Researcher: The target is the C-terminal domain of a Paenibacillus beta-galactosidase: MQSRLPAGVTAQLRTDGDSDYVFLLNFSGAVARVELDQNGYVDVESGKVVTGQVELPVNGAYILRRNANTVQK

The starting design is an antibody Fv: VH: QVQLVQSGAEVRKPGASTKVSCKASGYTSLYDLTHWVRQAPGQGLEWMGIIVLLDVPATYAQKLQGRVTMTRDTSTSTVYMELSSLRSEDTAVYYCARTPPRSSYHFSIFAYWGQGTLVTVSS VL: QSVLTQPSSVSGTPGQRVTISCSGSSSNIGGYYVNWYQQLPGTAPKLLIYGNNKRPSGVPDRFSGSKSGTSASLAISGLQSEDEADYYCAALDSSLKAAVFGGGTKLTVL

This is the structural model for those sequences.
Amino acid sequence: MQSRLPAGVTAQLRTDGDSDYVFLLNFSGAVARVELDQNGYVDVESGKVVTGQVELPVNGAYILRRNANTVQK
Amino acid sequence: QVQLVQSGAEVRKPGASTKVSCKASGYTSLYDLTHWVRQAPGQGLEWMGIIVLLDVPATYAQKLQGRVTMTRDTSTSTVYMELSSLRSEDTAVYYCARTPPRSSYHFSIFAYWGQGTLVTVSS
Amino acid sequence: QSVLTQPSSVSGTPGQRVTISCSGSSSNIGGYYVNWYQQLPGTAPKLLIYGNNKRPSGVPDRFSGSKSGTSASLAISGLQSEDEADYYCAALDSSLKAAVFGGGTKLTVL
């Protein structure tokens, strides 16, 4: 996720063993498009499934949840 | 409306740590975004970082990375800011501030502020 | 040293119009919304202007904000004694990946 971020966007990843959470902050002065590294993400605020890309508005934040892949590498 | 109540003033020695709490009352949500901002005596405002009540890692100001840790207790709607390896220049009033409700897309707006917590670092 | 530049002080008399400038760069004000905060003596800051020029509920319309290029301005018309406070501009900064503030402006009402 980190290496795929547009300039000015930050990502923080947390796993709790059942779910993974990604906290995206758009510090850039423009709408930012973030490529998702897998399927299965849900925007936790809206409950909507998101796939492919998410679009962060100017001054925007997203919190995404997915089922955890806790045994991966 | 949201009220933010912070823990009381503290006096610490250089090299110690301080941990300030910020409890929200009224409407709260796991998705609420809380900033920490400090103000040294007679100085301006300095952003320290942002945390959400949901258990995800906080984002910290680069100059404080490694000394600051922000945590939360979702059951009490409380967030915490801990600053370690204290120096005299860390003497400041520490504020928590929250974005407007349902505004996760506009996280830069500090709509509600706690009363502030004075942390004094002296030997 | 603050990232955004404000005058250290401004003054005016009741009824006058004063302005407070805020100068930044393309990495902050040039690309981002500007917010303004009022801090009365001994109190926490309070949101005064957001989104360059919008007033939250309860802020009188004699407070106004504007932005041009990499600079922003807060104007206070009909100055009143209770306006005596410190004023801070703020924006996000893409290089620092942080919120940044001006150094603050002390407004004195004479």
């Amino acid at each position: 996720m980190q290496s795929r971020l547009p300039a000015g966007v930050t990502a923080q990843l947390r796993t709790d063993g059942d779910s993974d959470y990604v906290f995206l902050l758009n510090f850039s002065g423009a709408v930012a498009r973030v490529e998702l590294d897998q399927n299965g993400y849900v925007d936790v605020e809206s409950g909507k499934v998101v796939t492919g890309q998410v679009e962060l508005p100017v001054n925007g934040a997203y919190i995404l949840r997915r089922n955890a892949n806790t045994v991966q590498k | 409306q949201v009220q933010l109540v912070q823990s009381g003033a503290e006096v610490r020695k250089p090299g110690a740590s301080t941990k300030v709490s910020c409890k929200a009352s009224g409407y709260t949500s796991l998705y609420d975004l809380t900033h920490w901002v400090r103000q040294a005596p007679g100085q301006g405002l300095e952003w320290m970082g942002i945390i959400v009540l949901l258990d995800v890692p906080a984002t910290y100001a680069q100059k404080l990375q490694g000394r600051v840790t922000m945590t939360r207790d979702t059951s009490t709607s409380t967030v915490y800011m801990e600053l370690s390896s204290l120096r005299s220049e860390d003497t400041a009033v520490y504020y928590c501030a929250r974005t407007p409700p349902r505004s996760s897309y506009h996280f830069s707006i500090f709509a509600y502020w706690g009363q502030g917590t004075l942390v004094t670092v002296s030997s | 040293q603050s990232v955004l530049t404000q005058p250290s002080s401004v003054s005016g008399t009741p009824g006058q119009r004063v302005t407070i400038s805020c100068s930044g760069s393309s990495s902050n004000i040039g690309g981002y919304y500007v917010n303004w905060y009022q801090q009365l003596p001994g109190t926490a800051p309070k949101l005064l202007i957001y989104g360059n020029n919008k007033r939250p509920s309860g802020v009188p319309d004699r407070f106004s904000g504007s932005k041009s290029g990499t600079s922003a301005s807060l104007a206070i018309s009909g100055l009143q004694s209770e306006d005596e406070a410190d004023y801070y501009c703020a924006a996000l900064d893409s290089s620092l990946k942080a919120a940044v503030f001006g150094g603050g402006t002390k407004l004195t009402v004479l």

How does it sit?

Modeller: Every structure and binding effect here comes from computation, not measurement. Numbering is sequential along each chain, with H: for heavy, L: for light and no prefix for the target. CDR-H1 and CDR-H2 cover strand residues including Tyr21, Phe23, Leu25 and Ile63, and H:Asp55 forms a salt bridge with Arg14. CDR-H3 runs along Asn59 to Ala61, while the light chain meets the loop from Phe27 to Gly29.

Researcher: The first trial pairs H:His106→Met with L:Ala98→His. The histidine grazes Val58 and Asn59, the alanine Phe27. Would this variant lose grip?

Modeller: Yes, its predicted grip loosens greatly, and no reliable pose emerges. Such faint contacts don't explain the loss, and either swap could be responsible.

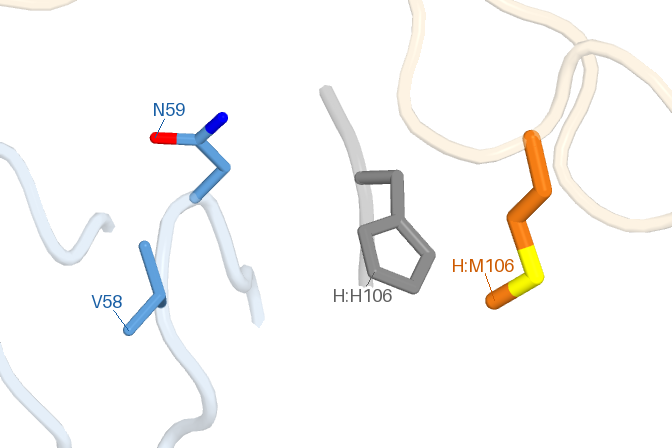
H:His106→Met overlaid on the earlier pose near Val58 and Asn59, with the old side chain gray, the new orange and target residues blue. Here and below, any dashes link polar atoms that lie close in one sampled model; the text follows the consensus of the predictions, so the two can differ.

Researcher: Next come H:Ser104→Leu and H:Phe107→Thr. The serine hydrogen-bonds to Glu45 and, backbone to backbone, Ala61. The phenylalanine lies against Leu25 to Phe27 and Asn59 to Ala61, with a backbone bond to Asn59. Do they weaken binding?

Modeller: Yes, predicted binding is far weaker, with no dependable placement. Losing the broad ring is a plausible cause, but leucine also gives up a hydroxyl.

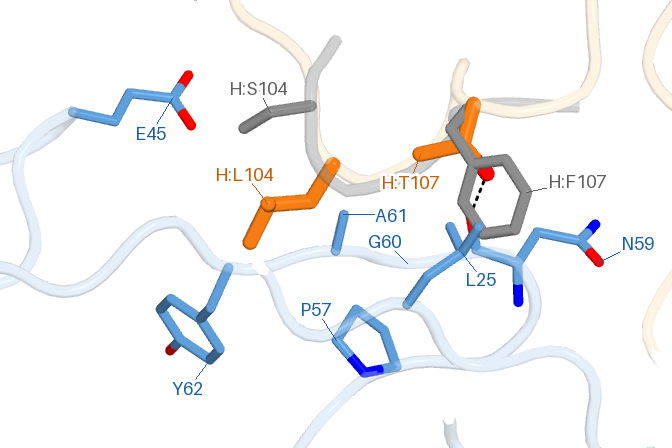
H:Ser104→Leu and H:Phe107→Thr, with Leu25, Glu45, Asn59 and Ala61.

Researcher: H:Ser103 only brushes Glu45. Does H:Ser103→Gly compromise recognition?

Modeller: Yes, modelled recognition suffers and the pose is uncertain. Glycine may make CDR-H3 too flexible.

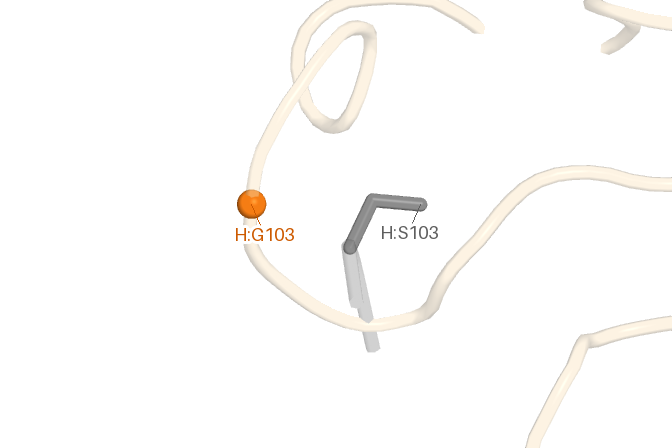
H:Ser103→Gly overlaid on the earlier pose, with no target residue close enough to draw.

Researcher: L:Tyr32 rests on Phe27, Ser28 and Gly29, hydrogen-bonding to the Phe27 and Gly29 backbone. Would L:Tyr32→Asn loosen the grip?

Modeller: Yes, the computed grip loosens, without a clear pose. Asparagine can hydrogen-bond, but probably covers too little of this loop.

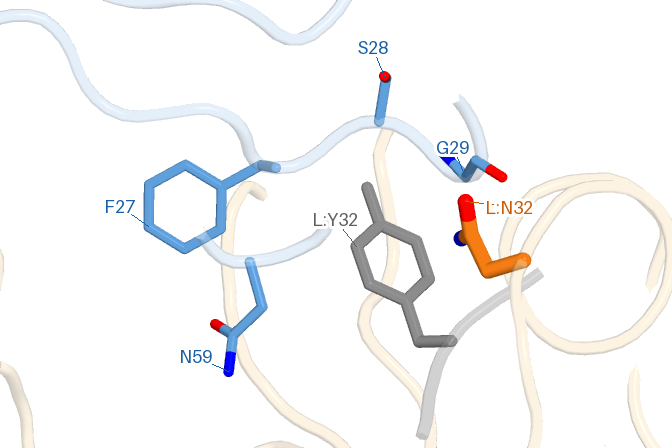
L:Tyr32→Asn beside Phe27, Ser28 and Gly29.

Researcher: L:Asp93 has just a glancing contact with Phe27. Does L:Asp93→Phe weaken binding?

Modeller: Yes, predicted binding drops sharply, and no pose is trustworthy. That marginal contact doesn't account for it.

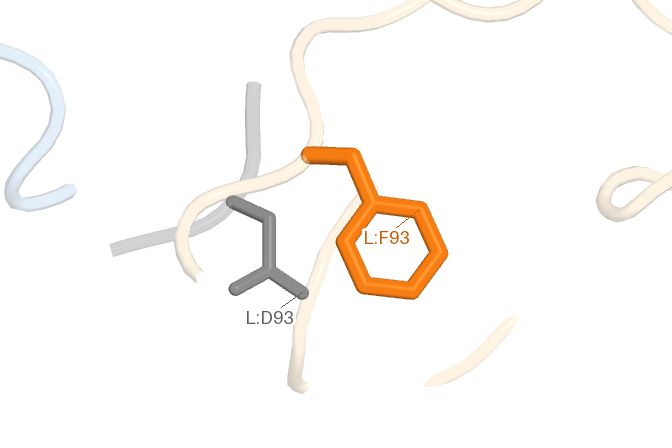
L:Asp93→Phe, with no target residue within drawing range.

Researcher: Take H:Phe107→Ser with L:Gly31→Lys. The ring spans the patch around Leu25 and Asn59, and the glycine skims Gly29 and Val58. Is recognition compromised?

Modeller: Yes, severely in the model, which cannot place the antibody reliably. Serine presumably leaves that patch uncovered, though the lysine could also interfere.

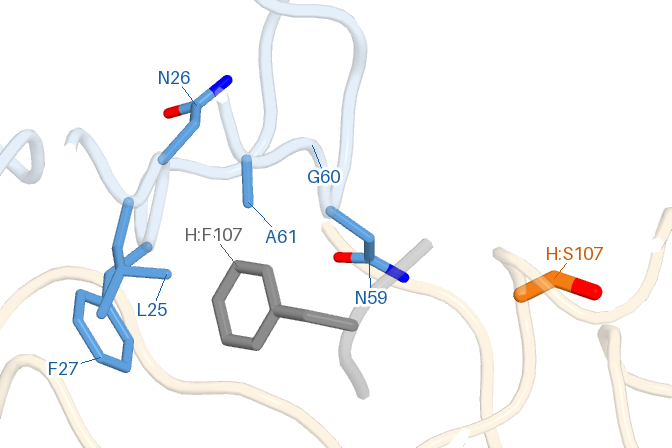
H:Phe107→Ser overlaid on the earlier pose, by Leu25 to Phe27 and Asn59 to Ala61.

Researcher: What about L:Tyr32→Arg, replacing the ring on Phe27 to Gly29? Would it lose grip?

Modeller: Yes, the expected grip is far looser and the pose unresolved. A flexible, charged side chain seems ill suited to this uncharged loop.

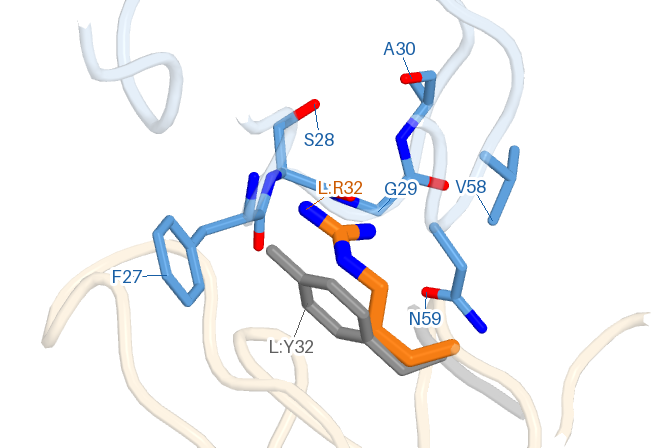
L:Tyr32→Arg overlaid on the earlier pose, near Phe27 to Ala30, Val58 and Asn59.

Researcher: Does L:Tyr32→Thr, at that same loop contact, weaken binding?

Modeller: Yes, predicted binding falls, though less than with arginine, and placement is doubtful. Threonine keeps a hydroxyl but likely lacks the ring's reach and flat surface.

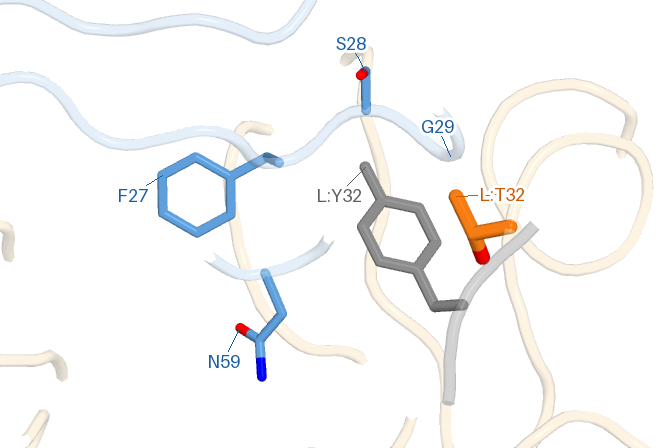
L:Tyr32→Thr beside Phe27, Ser28 and Gly29.

Researcher: H:Tyr31 sits against Val44, Glu45 and Ile63. Does H:Tyr31→Phe compromise recognition?

Modeller: Yes, computed recognition declines, with no settled pose. Only the hydroxyl is removed, so it may be useful at this partly polar site.

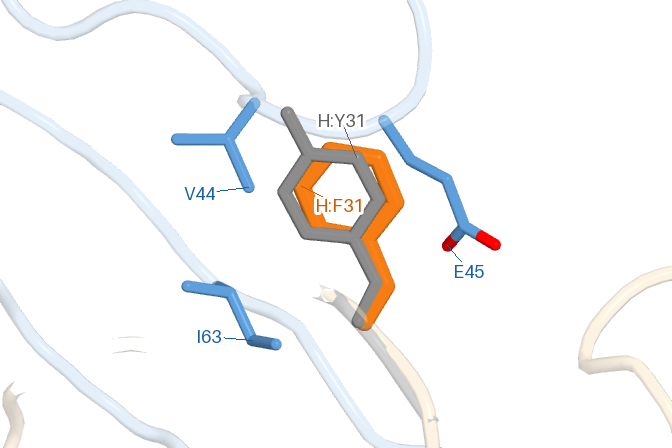
H:Tyr31→Phe with Val44, Glu45 and Ile63.

Researcher: Now H:Thr59→Ser joins L:Tyr32→Asn. The threonine contacts Leu25 and Phe27, and the tyrosine covers Phe27 to Gly29. Would the grip loosen?

Modeller: Yes, the predicted loss is large and the pose unreliable. The pair fares worse than the asparagine alone, suggesting that threonine's methyl group helps against those hydrophobic residues.

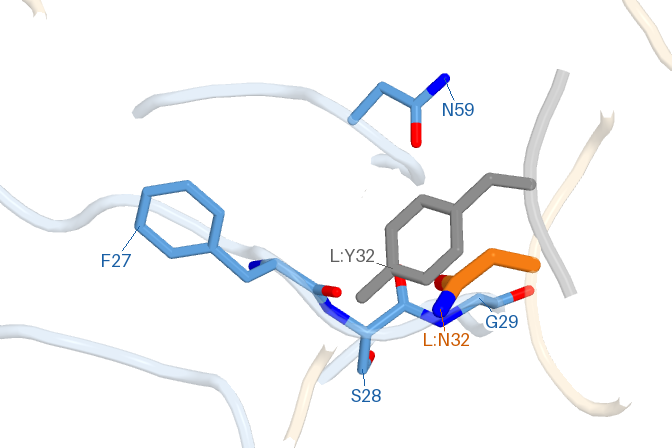
L:Tyr32→Asn, from the paired variant, near Phe27, Ser28 and Gly29.

Researcher: H:Ser108 hydrogen-bonds to Asn59. Does H:Ser108→Asp weaken binding?

Modeller: No, it strengthens predicted binding and becomes the best design so far. The aspartate rests against Asn59 without that hydrogen bond, while H:Asp55 gains a backbone bond to Arg14. A short polar group suits an amide neighbour, but the gain may come from the whole interface settling differently.

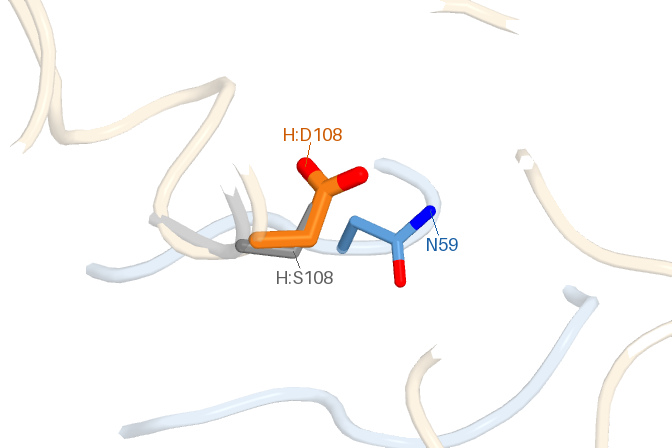
H:Ser108→Asp next to Asn59.

Researcher: On that new background, does L:Asp93→Ala, at the faint Phe27 contact, compromise recognition?

Modeller: Yes, modelled recognition is much poorer, with no convincing pose. Since large and small replacements both fare badly, the aspartate may support the shape of CDR-L3.

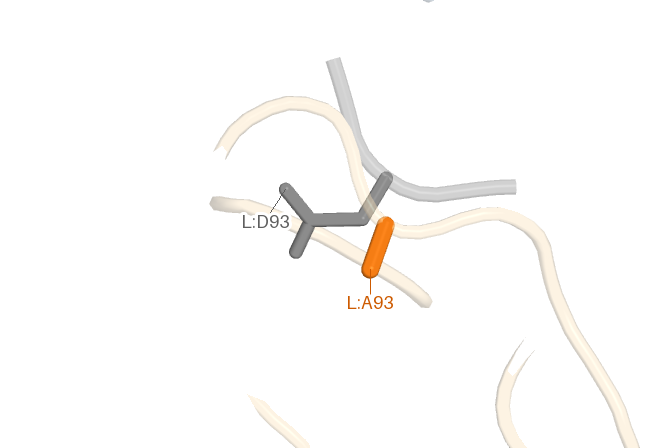
L:Asp93→Ala, with no target residue near enough to show.

Researcher: H:Ile50 contacts Leu25, and H:Asp108 contacts Asn59. Would H:Ile50→Leu with H:Asp108→Leu lose grip?

Modeller: Yes, the computed grip loosens greatly and placement is uncertain. Altered branching could fit Leu25 poorly, or a greasy side chain could be unsuited to Asn59; the effects can't be separated.

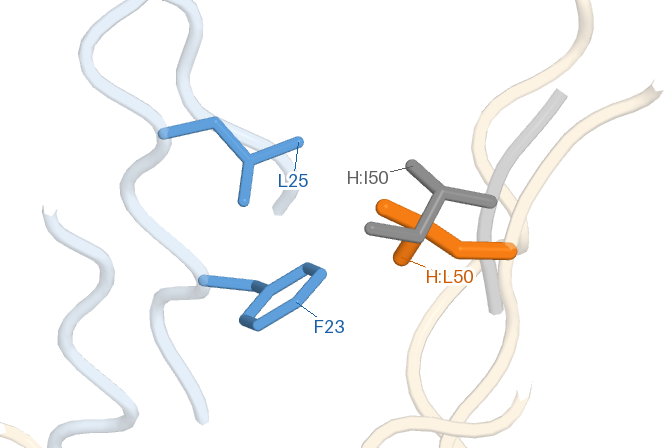
H:Ile50→Leu near Phe23 and Leu25.

Researcher: H:Ser104 bonds to Glu45 and the Ala61 backbone. Does H:Ser104→Lys weaken binding?

Modeller: No, predicted binding strengthens, making this the best design so far, with H:Asp108 retained. Lysine keeps the Ala61 backbone bond, lies along Tyr62 and forms a salt bridge with Asp43. Its length and charge probably suit this acidic edge, outweighing the lost Glu45 bond and H:Tyr31's lost contact with Ile63.

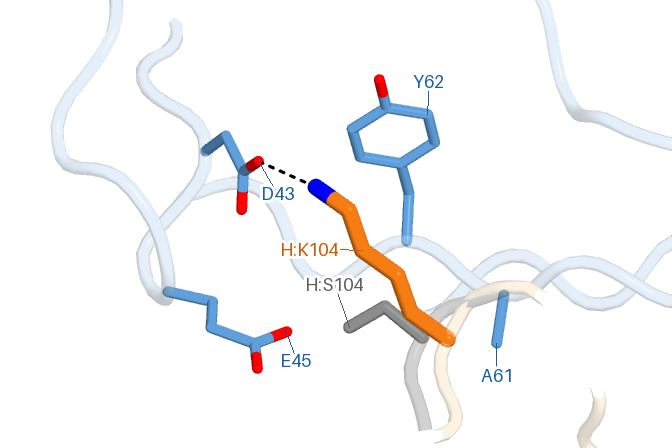
H:Ser104→Lys with Asp43, Glu45, Ala61 and Tyr62.

Researcher: H:Tyr31 now touches Val44 and Glu45 and bonds to the Val44 backbone, while L:Ala99 grazes Phe27. Does H:Tyr31→Lys with L:Ala99→Gly compromise recognition?

Modeller: Yes, predicted recognition is far worse. Lysine contacts Val44, Glu45 and Ile63 but lacks the hydrogen bond. Glycine still grazes Phe27, and L:Tyr33 loses Val58. Either the missing tyrosine or a floppier CDR-L3 could be responsible.

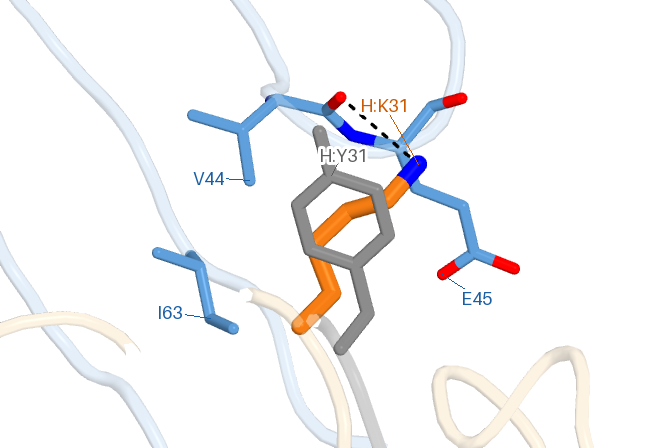
H:Tyr31→Lys with Val44, Glu45 and Ile63.

Researcher: Consider H:Lys104→His with H:Asp108→Thr. The lysine engages Asp43, Ala61 and Tyr62, and the aspartate meets Asn59. Would the grip loosen?

Modeller: Yes, the expected grip is far looser, without a dependable pose. Shorter, mostly neutral histidine is unlikely to keep the salt bridge, though the threonine may contribute too.

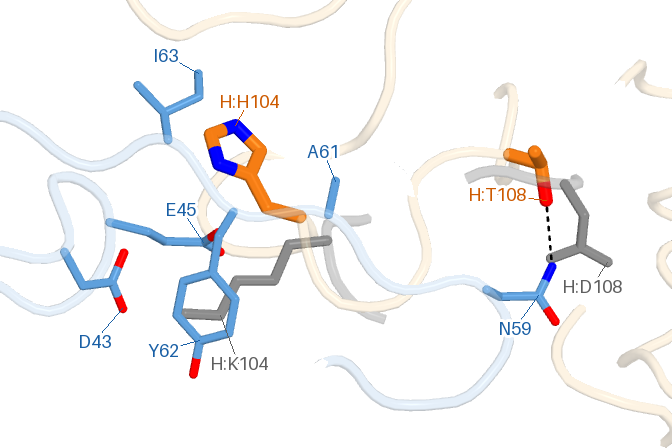
H:Lys104→His and H:Asp108→Thr, with Asp43, Asn59, Ala61 and Tyr62.

Researcher: H:Leu33 presses on Phe23. Does H:Leu33→Asp weaken binding?

Modeller: Yes, computed binding is much weaker. Aspartate scarcely reaches Phe23, and burying a charge against that hydrophobic ring is probably costly.

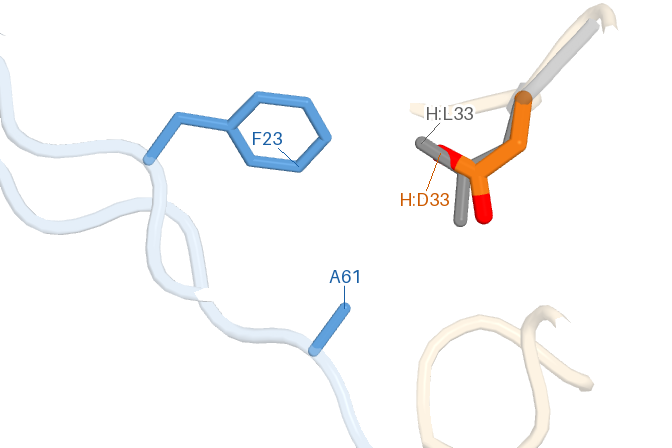
H:Leu33→Asp near Phe23 and Ala61.

Researcher: H:Pro101 has no steady target contact, and L:Tyr32 now rests only on Gly29. Does H:Pro101→Tyr with L:Tyr32→Phe compromise recognition?

Modeller: No, predicted recognition improves, and both swaps are kept. H:Tyr101 lies across Ala61, Tyr62 and Ile63 and hydrogen-bonds to the Ile63 backbone. L:Phe32 contacts Phe27, Gly29 and Asn59. Elsewhere, H:Ser103 gains bonds to Asp43 and Glu45, and H:Val56 reaches Arg14. H:Tyr31 loses its Val44 bond and Glu45 contact, and H:Trp47 leaves Phe27. Broader aromatic coverage may explain the gain, but neither swap can be credited alone.

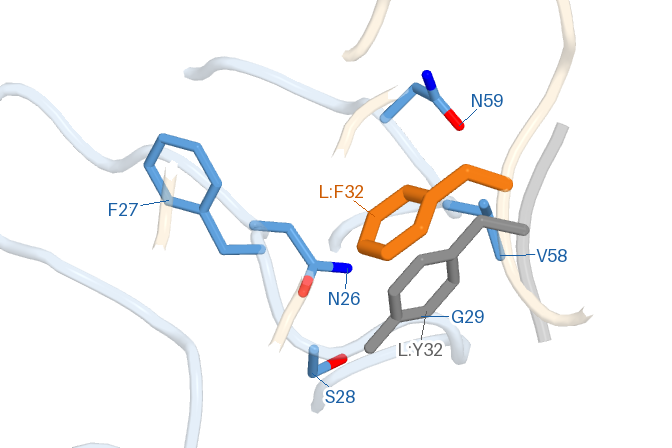
L:Tyr32→Phe beside Asn26 to Gly29, Val58 and Asn59.

Researcher: Which design is best overall?

Modeller: That last one, combining H:Pro101→Tyr, H:Ser104→Lys, H:Ser108→Asp and L:Tyr32→Phe. It is predicted to bind far better than the start, with a confidently modelled interface. Its sequence is: VH: QVQLVQSGAEVRKPGASTKVSCKASGYTSLYDLTHWVRQAPGQGLEWMGIIVLLDVPATYAQKLQGRVTMTRDTSTSTVYMELSSLRSEDTAVYYCARTPYRSKYHFDIFAYWGQGTLVTVSS VL: QSVLTQPSSVSGTPGQRVTISCSGSSSNIGGFYVNWYQQLPGTAPKLLIYGNNKRPSGVPDRFSGSKSGTSASLAISGLQSEDEADYYCAALDSSLKAAVFGGGTKLTVL

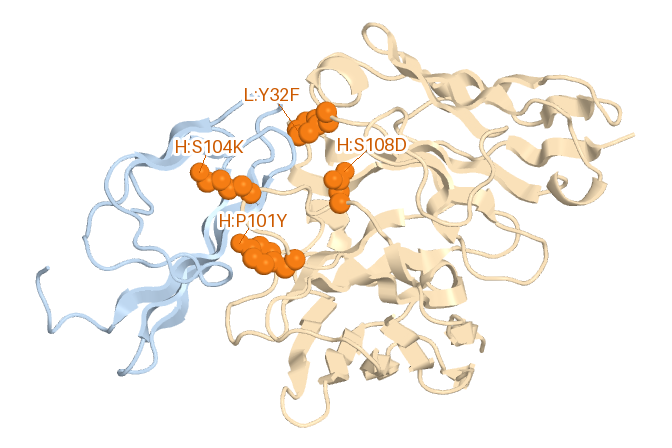
The final complex, with the target pale blue, the binder pale orange and side chains changed from the start as orange spheres.

Researcher: So what does this target want from a binder?

Modeller: The predictions favor hydrophobic cover edged with polar contacts. H:Phe107 spans the patch between Leu25 and Ala61, H:Leu33 covers Phe23, and CDR-H2 adds nonpolar contacts plus the H:Asp55 salt bridge to Arg14. They favor tyrosine at H:31 and an aromatic ring at L:32, and the best design also has H:Tyr101 over Ala61 to Ile63.

CDR-H3 pairs its backbone with Asn59 and Ala61, and its polar side chains matter too. H:Ser103 bonds to Asp43 and Glu45, and H:Asp108 ends up hydrogen-bonded to Asn59. Lysine is favored at H:104, where it finally contacts Pro57, Tyr62 and the Glu55 backbone, so its value may extend beyond the earlier salt bridge.

The predictions argue against charge facing Phe23, small polar residues or arginine at L:32, and glycine at H:103. Shrinking H:Phe107 looks risky, although it only appears in paired swaps. They also favor keeping L:Asp93, even though it hardly meets the target.